Target, a DUF4377 domain-containing protein from Cyanophyceae: MLSALLGLGTVAIAACTAPEESAETSPDAEIVTLYVGPEKVECVGVAPQQCLQVRYSLADEYELFYSSINGFNYEPGYEYELIVQKTPVENPPADASSIEWTLVDVGSQTPAETNP

Starting nanobody, numbered sequentially rather than by an antibody scheme: QVQLQESGGGTVQPGGSLKLSCSAAPEIASRIRIMGWFRQAPGQEREFVAGILRLGDVTYYADSVKGRFTISRDNAMNAVYLQMNSVKAEDTAVYYCAAAESVSRVSRPEDYDYWGQGTQVTVSS

All structures were predicted, and every statement about binding rests on computed interface scores, not measurement.

## Step 1

The replacement S107->Y altered a binder CDR3 serine that lay against target P27 and hydrogen-bonded to its backbone and to target D28. The variant was far inferior to the starting design by the score, and no reliable binding mode emerged. Tyrosine was probably too large to reproduce the serine's close-range bonds.

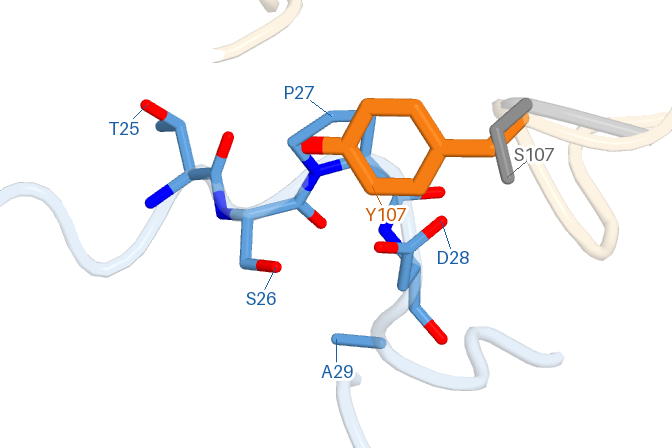
S107->Y superposed on the earlier pose near target T25 to A29, with the old side chain gray, the new one orange and target residues blue. These views use one predicted model apiece and draw its polar contacts as dashes; some don't hold up in repeat predictions, and the text doesn't count them.

## Step 2

D57->L/Y60->F changed the binder's CDR2, where D57 had no stable target contact and Y60 rested on target T25, S26 and P27. The pair was expected to reduce affinity. The complex could not be modelled with confidence, so neither the lost charge nor the lost hydroxyl could be singled out.

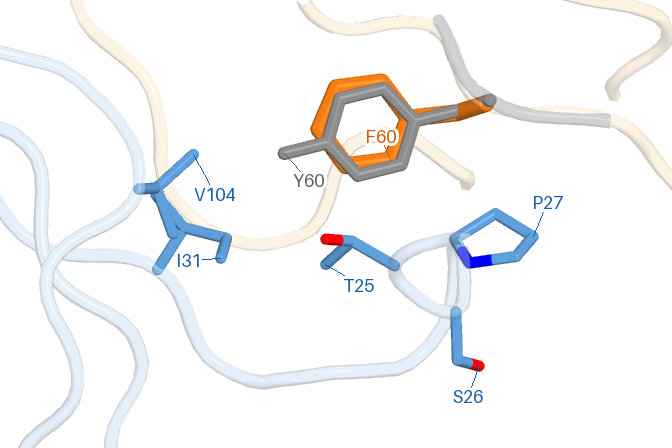
Y60->F beside target T25, S26, P27, I31 and V104.

## Step 3

Three CDR2 replacements were combined in L53->K/L55->K/T59->Q. Binder L53 had grazed target I83, V104 and D105, while L55 brushed target D105 and G107, and T59 brushed target T25. Predicted affinity fell sharply, and the binder's placement became uncertain. Lysine may have suited the partly hydrophobic surface poorly despite the nearby aspartate, but the individual effects were not separated.

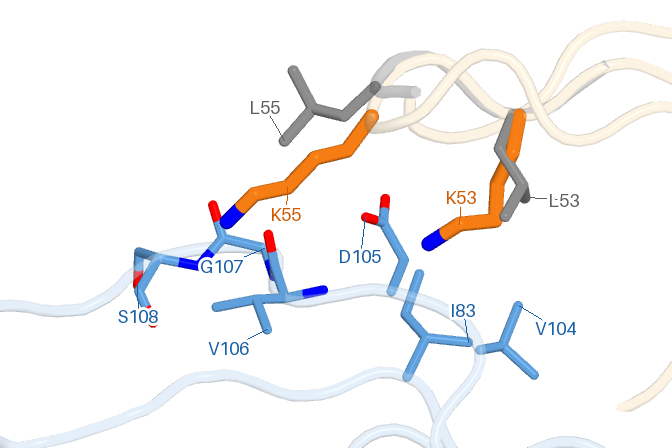
L53->K/L55->K superposed on the earlier pose near target I83 and V104 to S108.

## Step 4

L53->R/L55->I replaced the same two binder leucines, both in marginal contact around target D105. By the score, the result was inferior, and it lacked a dependable pose. A positive charge near target I83 and V104 was again a possible cause, although the isoleucine could also have contributed.

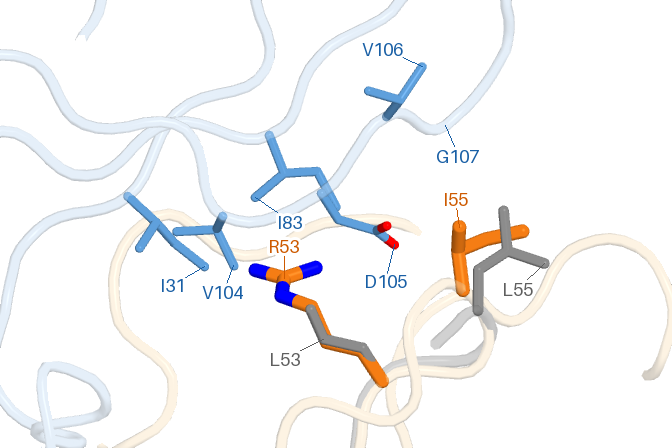
L53->R/L55->I superposed on the earlier pose near target I83, V104 and D105.

## Step 5

In L55->H/Y60->W, the binder exchanged the leucine skirting target D105 and G107 and the tyrosine covering target T25 to P27. This variant was superior by the score and became the working design. H55 only grazed target D105, whereas W60 kept the loop contacts, hydrogen-bonded to target T25 and reached target V104. The larger ring plausibly helped by bridging loop and strand, though it was not tested alone.

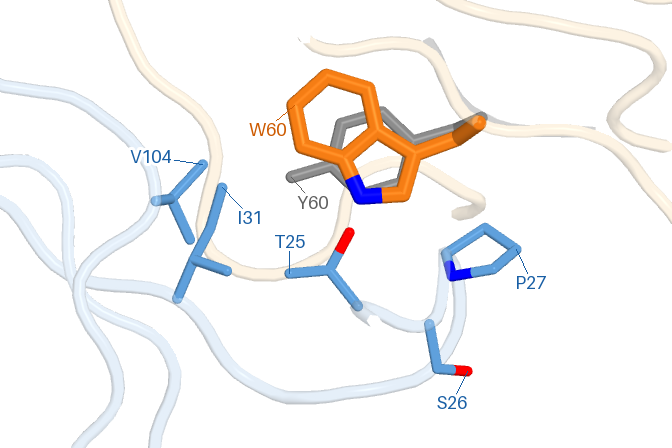
Y60->W with target T25, S26, P27, I31 and V104.

## Step 6

L53->Y was made at a binder leucine that now leaned on target D105. Expected affinity was essentially unchanged, and the working design was kept. Y53 added contact with target V104, and hydrogen bonds formed from binder T59 to target T25 and from binder W60 to target Q85. Binder R33 lost its salt bridge to target E81, and binder V103 left target I31, so gains and losses may have cancelled.

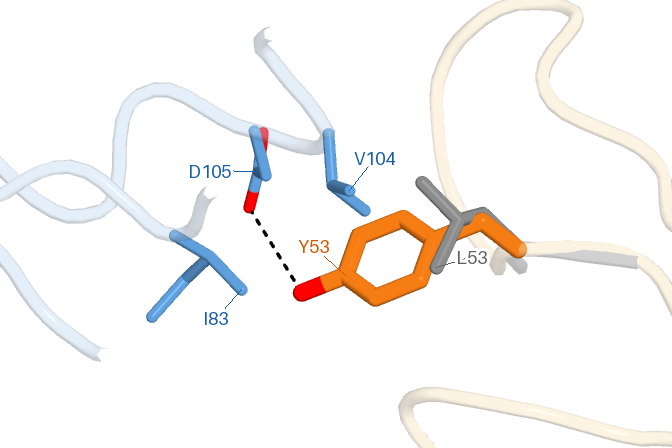
L53->Y near target I83, V104 and D105, with the old binder superposed on the new pose.

## Step 7

R105->Y replaced a binder CDR3 arginine that hydrogen-bonded to the backbone of target D28 and lay along target E30. The replacement was expected to reduce affinity. Y105 contacted target D28, A29 and E30 without that hydrogen bond, and neighbouring binder V103 and V106 lost contacts, despite gains at T59 and W60. The acidic target loop probably preferred a positive side chain.

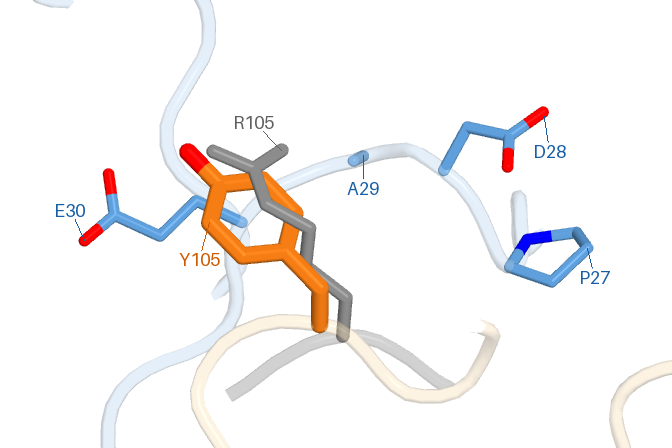
R105->Y alongside target P27, D28, A29 and E30.

## Step 8

The next combination was L53->Y/V58->T/W60->F. Binder L53 had touched target D105, V58 had touched target V104, and W60 had spanned target T25 to P27 and V104, with a hydrogen bond to T25. The variant proved superior by the score and was carried forward.

Y53 covered target I83, V104 and D105, T58 hydrogen-bonded to the target V104 backbone, and F60 retained the ring's packing. Backbone hydrogen bonds appeared from binder H55 and G56 to target D105 and from binder T59 to target T25. Threonine resembles valine in shape but adds a hydroxyl, which may have drawn CDR2 onto the strand. Since L53->Y alone had been neutral, the gain apparently required at least one of its partners.

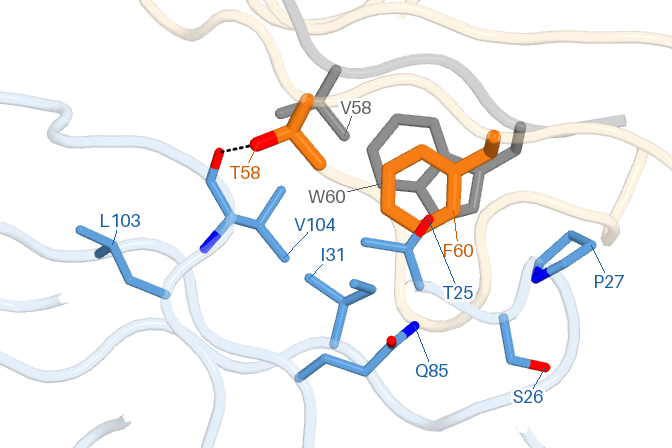
V58->T/W60->F among target T25, S26, P27, I31 and V104.

## Step 9

R33->P removed the binder CDR1 arginine that formed a salt bridge with target E81. The variant was comparable by the score and was not adopted. P33 made only slight contact with target D105, suggesting that the salt bridge contributed little net benefit.

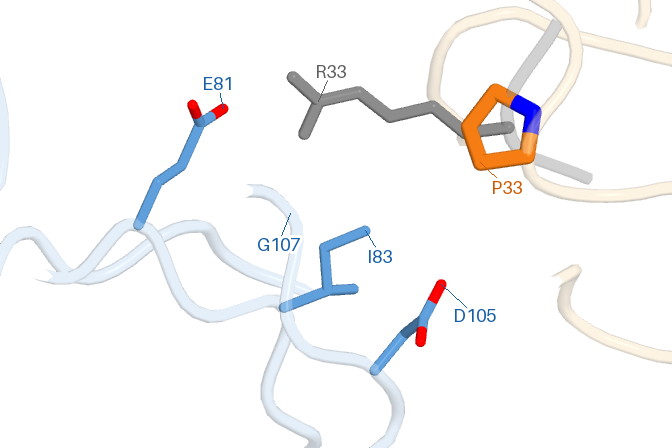
R33->P near target E81, I83, D105 and G107.

## Step 10

Y53->I exchanged the binder ring lying across target I83, V104 and D105 for a branched aliphatic side chain. Lower affinity was predicted. I53 no longer reached target V104, and the backbone hydrogen bonds of binder H55, G56 and T59 disappeared, although binder T58 gained a bond to target D105. In this background, tyrosine seemed to seat CDR2 better.

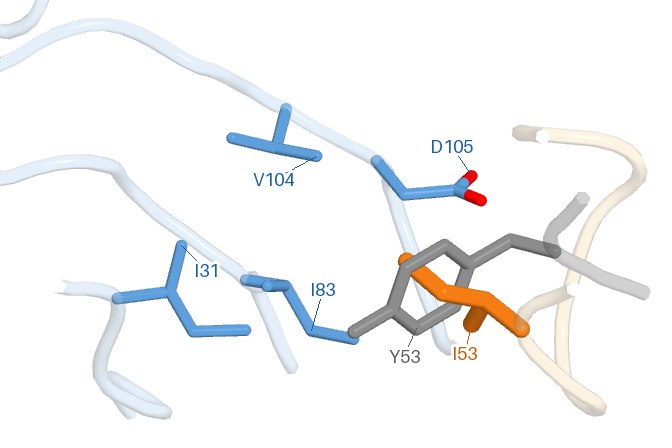
Y53->I beside target I31, I83, V104 and D105.

## Step 11

With Y53->R, the same binder tyrosine over target I83, V104 and D105 became a charged residue. The variant was markedly inferior by the score and gave no trustworthy complex. As a single replacement, it supported the inference from steps 3 and 4 that this largely hydrophobic patch tolerated positive charge poorly.

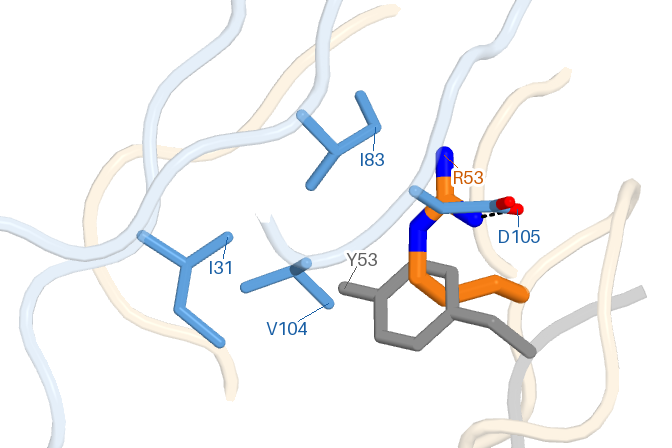
Y53->R near target I31, I83, V104 and D105.

## Step 12

D57->L was tried alone, at a binder CDR2 position still without a persistent target contact. It was expected to enhance affinity and entered the working design. L57 also made no lasting contact, but binder R54 gained a backbone hydrogen bond to target D105, and binder framework residue K66 formed a salt bridge with target E24.

The effect was presumably indirect, perhaps through loop shape or reduced repulsion from the acidic target. Both replacements from the inferior step 2 were now present, which suggested that their value depended on the surrounding residues.

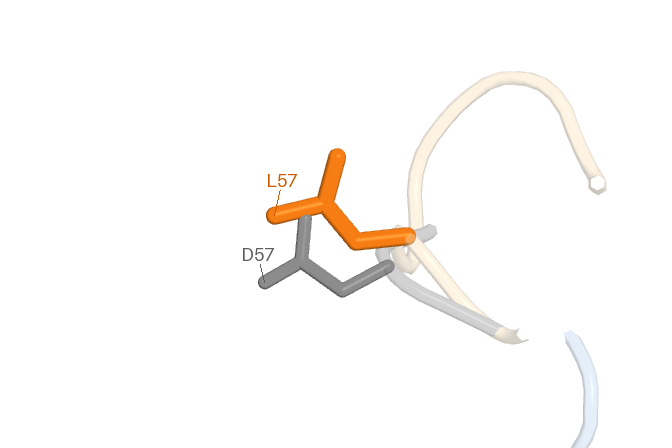
D57->L, with no target residue close enough to be drawn.

## Step 13

R105->N shortened and neutralized the binder side chain that touched target D28 and hydrogen-bonded to its backbone. A large reduction in affinity was predicted. N105 preserved these interactions, so its own contacts did not explain the result. Elsewhere, binder V106 lost its backbone bond to target P27, and the new bonds of binder R54 and K66 vanished. Together with step 7, this implicated arginine's charge or reach.

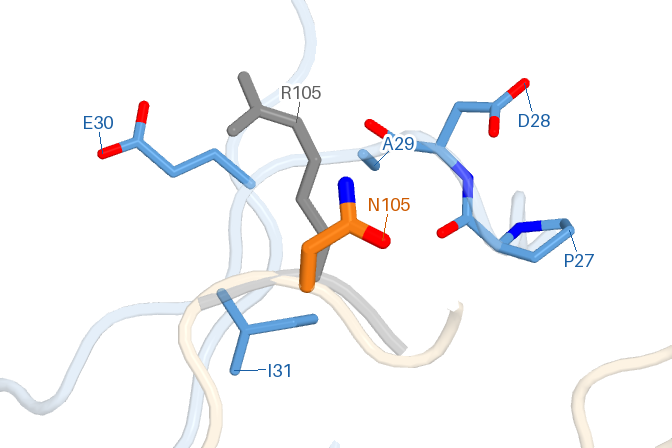
R105->N with target P27 to I31.

## Step 14

H55->I/T58->V/F60->Y altered three binder contact residues. H55 had bonded through its backbone to target D105, T58 had bonded to the target V104 backbone, and F60 had rested on target T25 to P27 and V104. The score placed this variant far below the working design.

I55 still touched target D105, but its backbone bond and that of binder R54 were lost. V58 and Y60 both left target V104, although Y60 hydrogen-bonded to target Q85. CDR2 had probably loosened from the strand, with no single replacement identifiable as the cause.

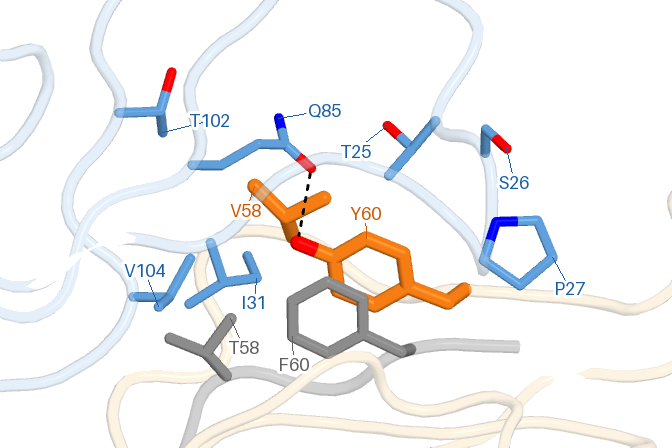
T58->V/F60->Y near target T25 to P27, Q85 and V104.

## Step 15

R33->K/Y53->H/T58->V changed the binder's salt-bridge partner for target E81, its ring over target I83, V104 and D105, and its hydroxyl bonded to target V104. The combination was expected to reduce affinity greatly, and its binding mode was unresolved. Because R33 had tolerated proline, the smaller, more polar ring and the missing hydroxyl were the likelier causes.

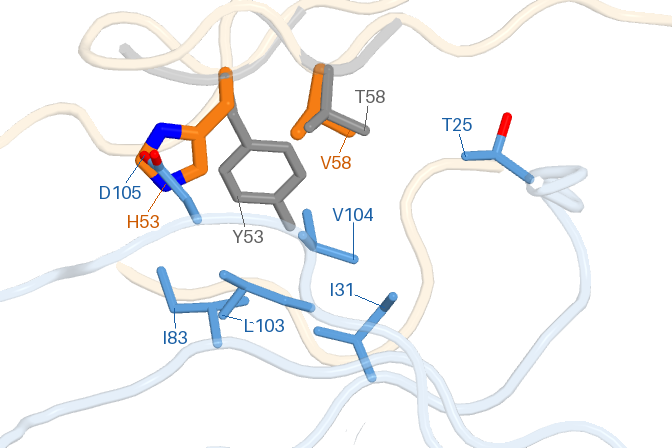
Y53->H/T58->V superposed on the earlier pose near target I83, V104 and D105.

## Final design and target preferences

The best design came from step 12 and carried L53->Y/L55->H/D57->L/V58->T/Y60->F. It was far superior to the start by the score, with a confidently predicted interface.

Final sequence: QVQLQESGGGTVQPGGSLKLSCSAAPEIASRIRIMGWFRQAPGQEREFVAGIYRHGLTTFYADSVKGRFTISRDNAMNAVYLQMNSVKAEDTAVYYCAAAESVSRVSRPEDYDYWGQGTQVTVSS

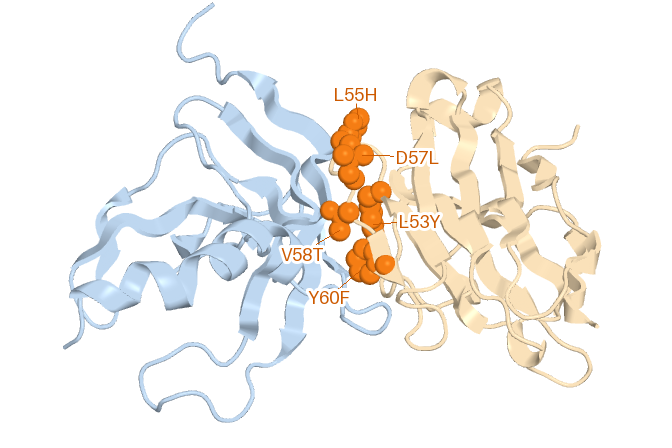
The final complex, with the target pale blue, the binder pale orange and side chains differing from the start as orange spheres.

The predictions favored a binder that held the target's E24 to E30 loop and adjoining I31, mainly through CDR3, and its V104 and D105 strand segment through CDR2. Binder residues 104 to 107 hydrogen-bonded to the target backbone, with a preference for a long, positive arginine at 105 and a small, polar serine at 107.

In CDR2, the favored set was tyrosine at 53 over target I83 and V104, histidine at 55 beside target D105, a threonine hydroxyl at 58, and an aromatic ring at 60 bridging loop and strand. Support for 55, 58 and 60 came only from combined replacements. Leucine was preferred to aspartate at 57 in the final background, while the salt bridge from binder R33 appeared dispensable.

The predictions argued against positive charge at binder position 53, loss of arginine at 105, a bulky ring at 107, and changes that disrupted CDR2's hydrogen bonds to target V104 and D105.